# Designing a minibinder for a Sphingomonadaceae response regulator

The target is a response regulator receiver domain-containing protein from Sphingomonadaceae.

Target sequence: MNRTSPPYPCVAIVDDEECVRTALAGLLRSVDVHSDLFESGLRLLEHDLSHFTLVLSDIQMPGLSGIELLDRIHSIAPDLPVALMTAFPDAEWRQRALEKGAYRFLAKPLDADAVIAMIEGLLGGAGQA

Starting minibinder: SLAELEASMTREEKKEFIKEMIEEAREEVEEFLDERGASEELREMMLEMFDEASKGYVNAGYRLTFVRGALRLNIAQVKRRYEREVRRRRQ

The predicted pose of the binder on its target:
Amino acid sequence: MNRTSPPYPCVAIVDDEECVRTALAGLLRSVDVHSDLFESGLRLLEHDLSHFTLVLSDIQMPGLSGIELLDRIHSIAPDLPVALMTAFPDAEWRQRALEKGAYRFLAKPLDADAVIAMIEGLLGGAGQA
Amino acid sequence: SLAELEASMTREEKKEFIKEMIEEAREEVEEFLDERGASEELREMMLEMFDEASKGYVNAGYRLTFVRGALRLNIAQVKRRYEREVRRRRQ
Repeated sequence: MNRTSPPYPCVAIVDDEECVRTALAGLLRSVDVHSDLFESGLRLLEHDLSHFTLVLSDIQMPGLSGIELLDRIHSIAPDLPVALMTAFPDAEWRQRALEKGAYRFLAKPLDADAVIAMIEGLLGGAGQA
Repeated sequence: SLAELEASMTREEKKEFIKEMIEEAREEVEEFLDERGASEELREMMLEMFDEASKGYVNAGYRLTFVRGALRLNIAQVKRRYEREVRRRRQ
């Protein structure tokens, strides 16, 4: 990859429910993490994916599911982490998501501290204590 | 600001403030459910979901801004779950 990092890390949040998207953005902002919000995976795919450090997407969405979005993203930007969220976290969904290279599989209701820990671990690693 | 207020608090004052934040958030969920005429069953399910999600914040040592954001997320997730459950039952 010959592109430099974006000027600031940005998380793409993909969820078809506006109130959840907005609440997640507020949570991330509470720890100084920027996000862009998308009502669908198709809307996200209209953007340059190199802008994002992480995609956080619901699985069950009308049109393009989060699993399908993961496949599409990795065909374009194979190193972009995609974390998937679901209200129905059964073992087969989890296995399928991880086999397709999901960075994380998150059960709803989301645990706010687990979400932030995941993001901070991804963004900083050794330098973010 | 919340950060300025937090800086003036003792540890025990912060814990009491977080308890108040949780109670206010819980009241918002209750008002939402009352406005929708939620059945007793759904009301209990949604409040249990909120309570479980918000468990442990008082003693976790979180910053108040984080607690506010986390509670907003918990409220939003309960509201979404309620609306989806109502829609499913009407089918």

All structures and binding changes here come from a computational model, not from experiments.

## 1. What does S8G/R84E do?

The pair brings a predicted gain and becomes the running best. Binder position 8, in the first helix, has no lasting target contact before or after. In the fourth helix, R84 grazes the target's E17, and glutamate gives up even that. The contacts don't explain the gain, and neither mutation can take sole credit.

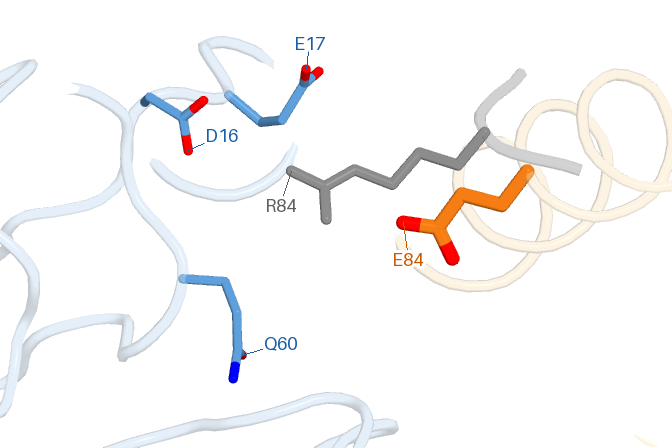
R84E near the target's D16, E17 and Q60, with the old side chain gray, the new one orange and target residues blue. These views use one predicted model apiece and draw its polar contacts as dashes; the text goes by what most predictions agree on, which may be fewer bonds.

## 2. How does Q77W fare?

It causes a large predicted loss. The binder's Q77, in the fourth helix, rests against the target's P109 and L110 and hydrogen-bonds to the L110 backbone. With tryptophan, the model cannot place the binder reliably. The rigid ring probably cannot reproduce glutamine's fit and bond.

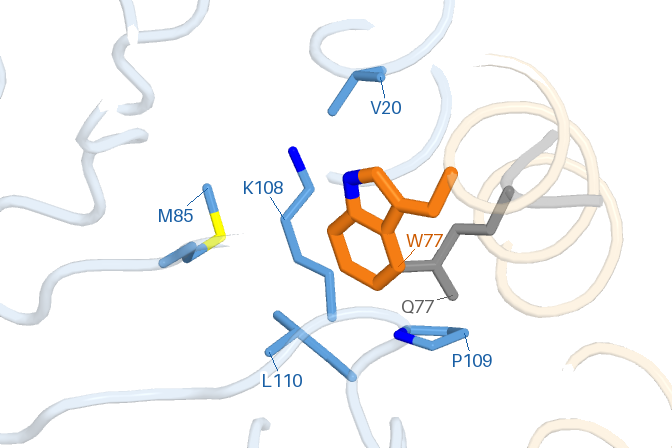
Q77W with the target's V20, M85, K108, P109 and L110.

## 3. What happens with F66T?

This design is a poorer predicted binder. F66, in the binder's fourth helix, covers the target's L27, A112, D113 and I116. Threonine trades those contacts for a hydrogen bond to target S30.

Nearby, binder Y62 and A76 pick up target I116 and C19, while binder T65 loses its bond to S30 and L73 leaves A112. A small polar group seems a poor substitute for a ring on this largely hydrophobic patch.

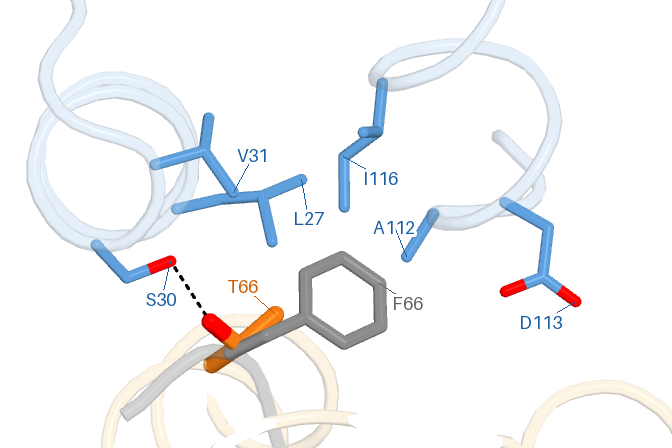
F66T with the target's L27, S30, V31, A112, D113 and I116.

## 4. Where does R72M/Q77I lead?

The design is far less likely to bind, by the model, and its placement is uncertain. The binder's R72 only brushes target A23, whereas Q77 bonds to the target's L110 backbone. Isoleucine's side chain cannot hydrogen-bond, making Q77I the likelier cause, though the pair leaves that unproven.

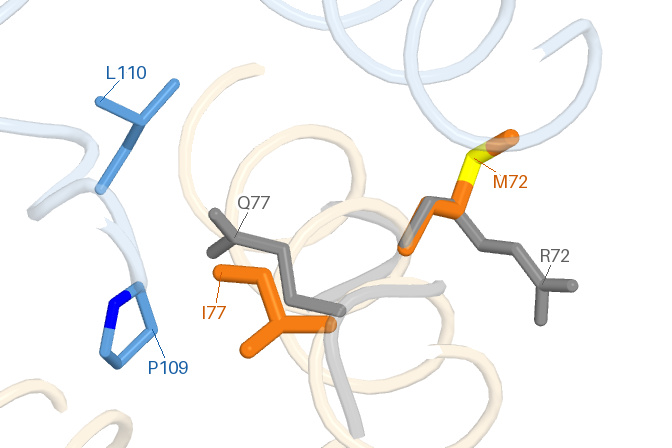
R72M/Q77I laid onto the earlier design's pose, with target P109 and L110.

## 5. What about F66L/Q77R?

Together they are predicted to be very harmful, and no dependable complex emerges. Leucine keeps binder position 66 hydrophobic but offers less surface to the patch around target L27. Arginine replaces the binder's neutral Q77 with a longer, charged side chain. Either could contribute.

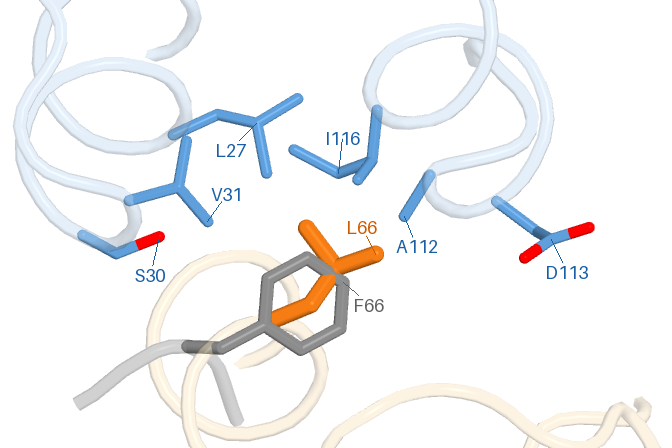
F66L with the target's L27, S30, V31, A112, D113 and I116.

## 6. How does the model respond to A70L?

It predicts a large loss and finds no convincing arrangement for the two proteins. A70, in the binder's fourth helix, makes only faint contact with target L27 and A112. That need not mean there is space to fill: leucine may push the helix away from the target.

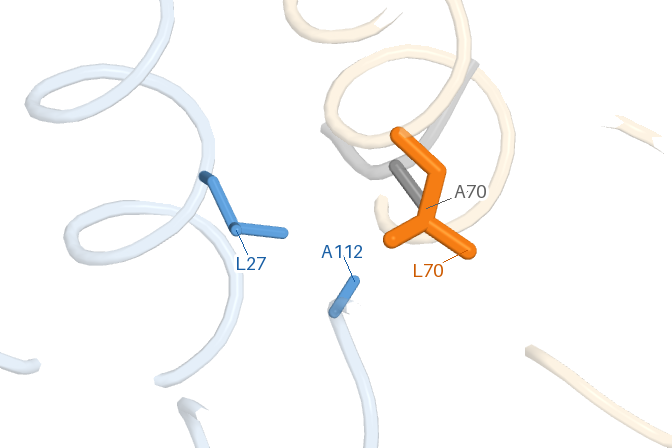
A70L beside the target's L27 and A112.

## 7. What comes of Y62M/R72Q?

The result is a much poorer predicted binder. Y62, in a binder loop, hydrogen-bonds to target D113; methionine has no hydroxyl and hardly reaches that aspartate. Binder position 72 skims target A23 as either arginine or glutamine. The missing bond is the visible difference, although R72Q may share the blame.

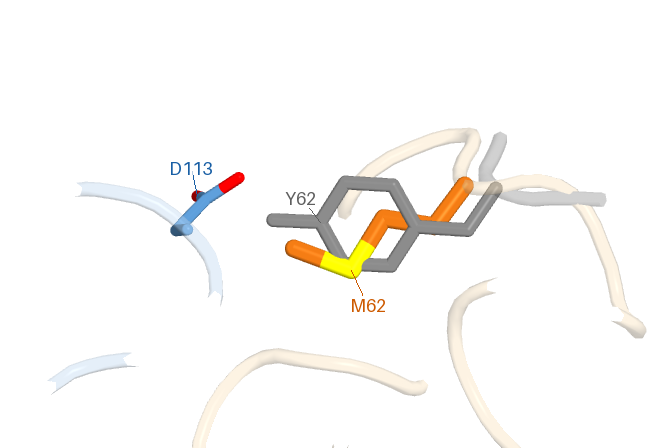
Y62M beside the target's D113.

## 8. What is the effect of L73K?

A large predicted loss follows, with no trustworthy binding pose. The binder's L73 nestles against A23, L24 and A112 on the target's helices. Lysine would bring a charge into this nonpolar site, probably shedding water without finding a partner to compensate.

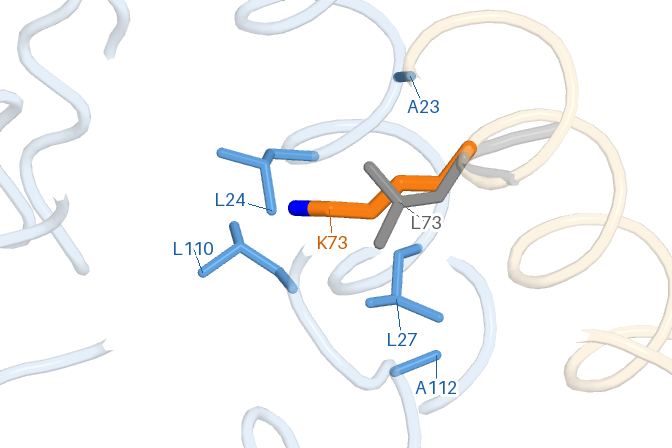
L73K laid onto the earlier design's pose, with target A23, L24, L27, L110 and A112.

## 9. How does F66H/A76F turn out?

By the model, binding becomes far less likely and the binder's position unclear. Histidine puts a smaller, more polar ring where the binder's F66 covers target L27 and I116. Phenylalanine adds bulk where the binder's A76 lightly meets target C19, V20 and A23. Poorer coverage, crowding or both could be responsible.

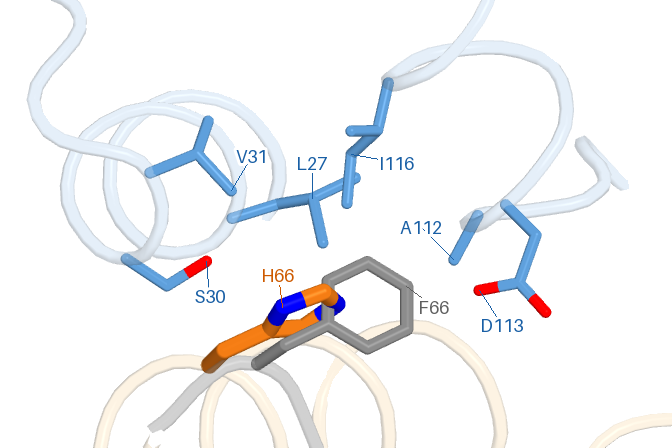
F66H with the target's L27, S30, V31, A112, D113 and I116.

## 10. What does A53L change?

It is predicted to be helpful, and this design becomes the running best. A53, in the binder's third helix, has no persistent contact with the target. Leucine reaches target P109, which binder M49 and Q77 also touch. Enclosing more of the proline's nonpolar ring plausibly explains the gain.

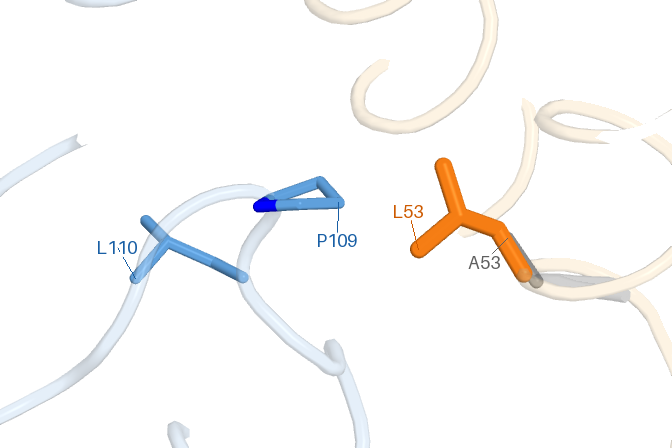
A53L near the target's P109 and L110.

## 11. How does L53R/R72A compare?

It is a poorer predicted binder than the running best. Arginine at binder position 53 keeps the contact with target P109 and adds a salt bridge to D111, while position 72 still just grazes target A23. The contacts don't account for the loss. Arginine may pay too much to shed water, or the binder may miss R72.

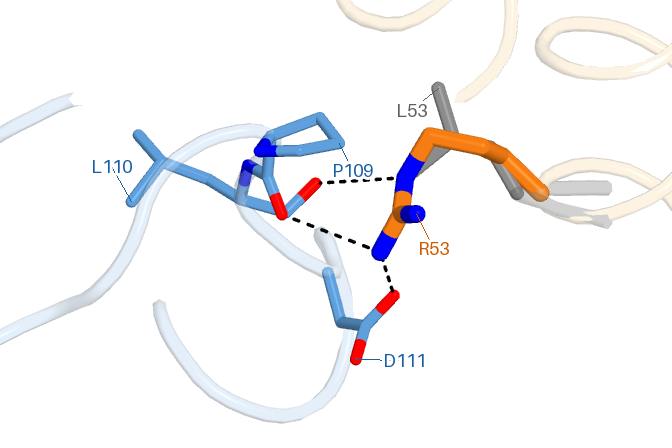
L53R with the target's P109, L110 and D111.

## 12. What follows from T65I/R81E?

The pair produces a large predicted loss. The binder's T65 hydrogen-bonds to the backbone of target S30, whereas isoleucine can only lean against that residue. Binder R81 lightly touches target K108 and P109, and glutamate loses both.

A new salt bridge from binder R80 to target D16 does not rescue the design. Both mutations remove something, so the cause remains open.

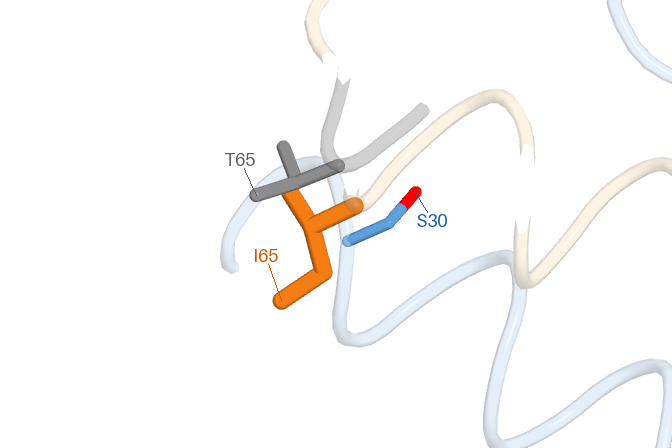
T65I beside the target's S30.

## 13. What does the model make of F66Y?

The mutation is predicted to be harmless but no improvement, so the binder keeps F66. Tyrosine preserves contact with target L27, V31 and I116, and hydrogen-bonds to D113 and to the backbones of A112 and D113. Given the loss with threonine, the ring seems to matter most. The new bonds may only repay the cost of burying a hydroxyl.

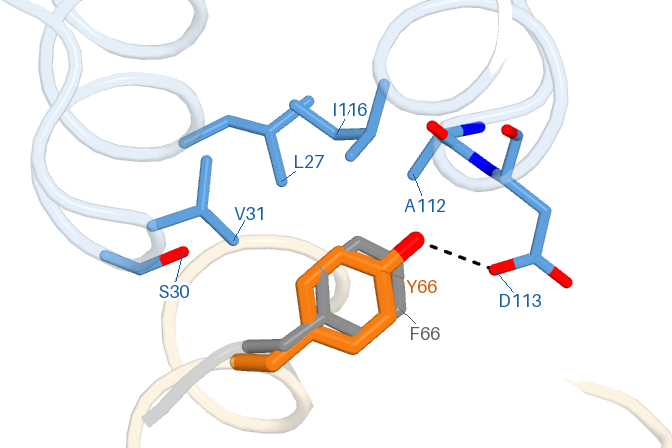
F66Y with the target's L27, S30, V31, A112, D113 and I116.

## 14. Where does L53Q/R80W land?

Predicted binding is about unchanged, and the running best stays. Glutamine at binder position 53 still meets target P109. In the fourth helix, R80 lies against target E17 and V20, forming a salt bridge with E17. Tryptophan loses the bridge but touches both residues and A87, while binder R81 gains a bond to the target's K108 backbone. The bridge looks dispensable, though opposing effects could be cancelling.

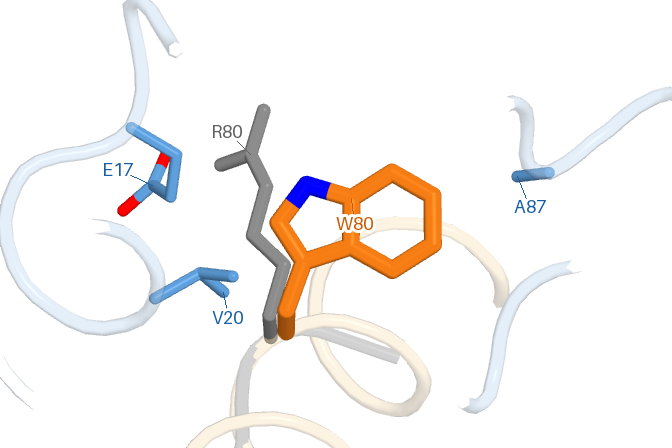
R80W with the target's E17, V20 and A87.

## 15. What happens with L53I/L73A?

This design is a far poorer predicted binder, with no reliable placement. Isoleucine changes the shape of the binder side chain facing target P109. Alanine removes most of the one that meets target A23, L24 and A112. Leaving that hydrophobic site unfilled is the stronger suspect, but L73A is not tested alone.

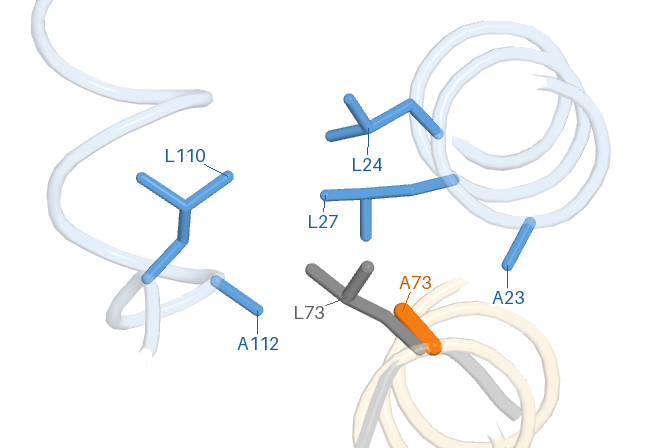
L73A laid onto the earlier design's pose, with target A23, L24, L27, L110 and A112.

## 16. What does Q77R do by itself?

It gives a large predicted loss, and the model cannot settle on a complex. Arginine can donate hydrogen bonds, but its length probably prevents it from copying the binder's Q77 at the target's L110 backbone. This mutation alone could therefore account for the loss in design 5.

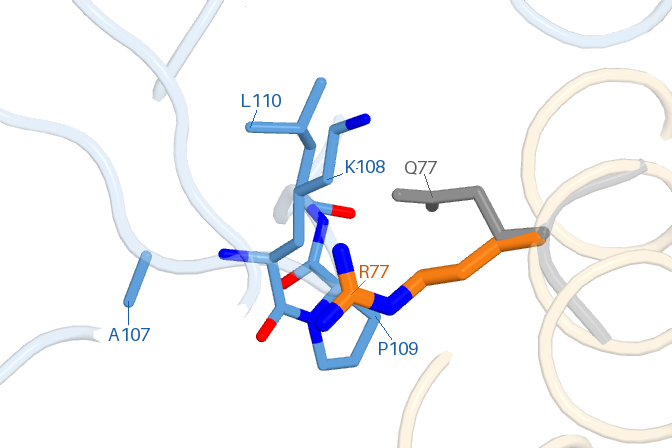
Q77R laid onto the earlier design's pose, with target A107, K108, P109 and L110.

## 17. How does G69A/R80S fare?

The design is more likely to bind, by the model, and becomes the running best. The binder's G69 only skims target L27 and S30; alanine sits against L27 and generally favors a helix more than glycine does. Serine at binder position 80 swaps the salt bridge with target E17 for a hydrogen bond and leaves V20.

Binder R81 now bonds to the target's K108 backbone and binder E84 meets target F88, although binder T65 loses its bond to S30. A shorter residue at 80 may let the helix settle, but the credit belongs to the pair.

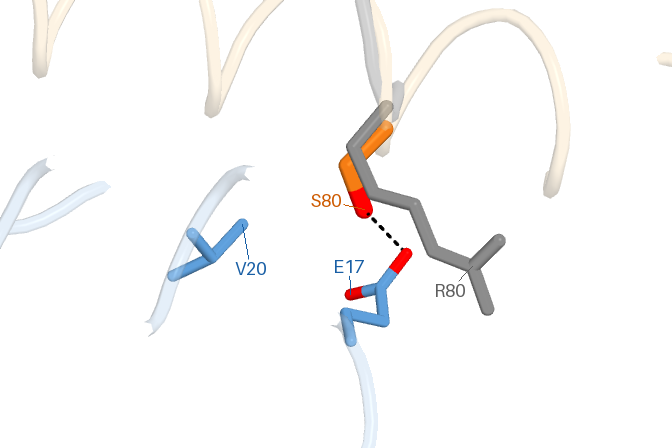
R80S beside the target's E17 and V20.

## 18. What comes of A69S/Q77R?

The combination is predicted to be very harmful. Serine at binder position 69 keeps target L27 and adds a bond to the G26 backbone. Binder R77 retains target P109 but loses L110 and its backbone bond, and lies against the similarly charged K108. Binder F66 also slips off target D113. Given design 16, Q77R probably drives the loss.

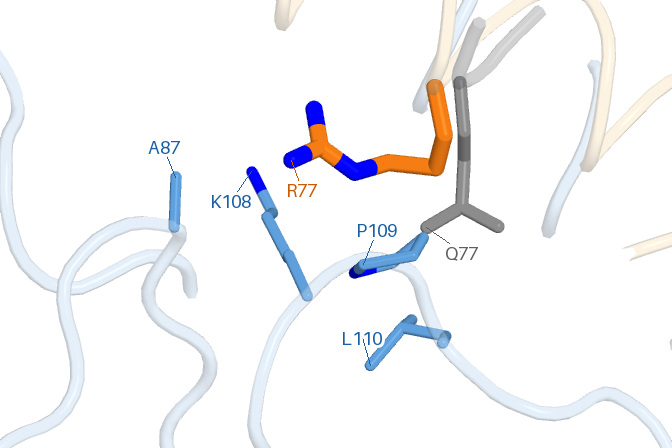
Q77R with the target's A87, K108, P109 and L110.

## 19. What is the effect of A69R/A70I?

The model predicts a large loss. Binder R69 spreads across target G26, L27 and S30, bringing its positive charge near the target's R29. Binder I70 presses on target A112, while binder F66 loses A112 and D113 and binder Y62 moves against D113. Repulsion, crowding of F66 or both may outweigh the added contacts.

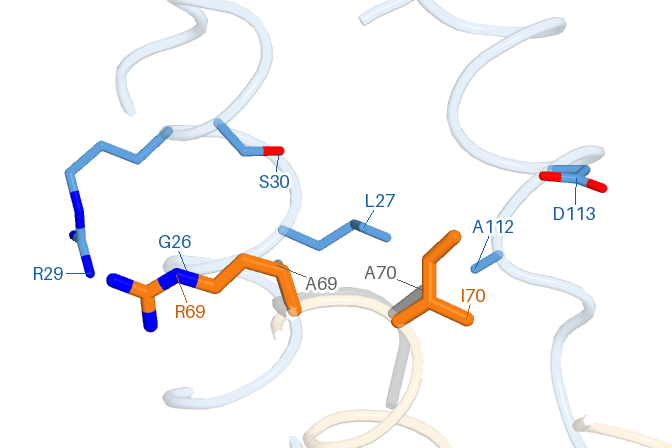
A69R/A70I with the target's G26, L27, R29, S30, A112 and D113.

## Which design comes out ahead?

Design 17, carrying S8G/A53L/G69A/R80S/R84E, is the best overall. It is a far better predicted binder than the start, with a confidently modelled interface.

Final sequence: SLAELEAGMTREEKKEFIKEMIEEAREEVEEFLDERGASEELREMMLEMFDELSKGYVNAGYRLTFVRAALRLNIAQVKSRYEEEVRRRRQ

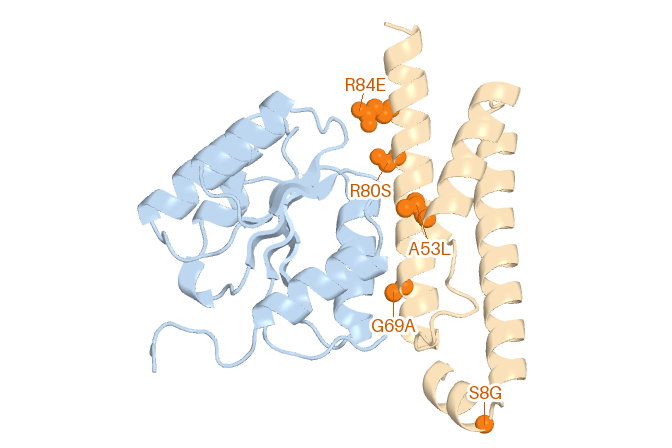
The final complex, with the target pale blue, the binder pale orange and side chains that differ from the start as orange spheres.

## What does this target want from a binder?

The predictions favor a helix that lays hydrophobic side chains along the target's helical face: phenylalanine or tyrosine at binder position 66 over target L27 and I116, and leucine at 73 against A23, L24 and A112. They favor alanine at the neighboring positions 69, 70 and 76. Every design with a larger residue there fares much worse, although only A70L is tested alone.

At the target's P109 and L110, the model prefers binder Q77, with its backbone hydrogen bond, supported by M49 and L53 against the proline. Binder Y62 keeps a bond to target D113, and R81 makes one to the K108 backbone. Position 80 is more permissive, with serine facing target E17 in the best design.

The predictions argue against replacing the binder's Q77, shrinking F66, putting charge at 73, or bringing arginine close to the target's K108 or R29. Extra salt bridges and hydrogen bonds do not reliably improve predicted binding, so preserving the fit of these central residues comes first.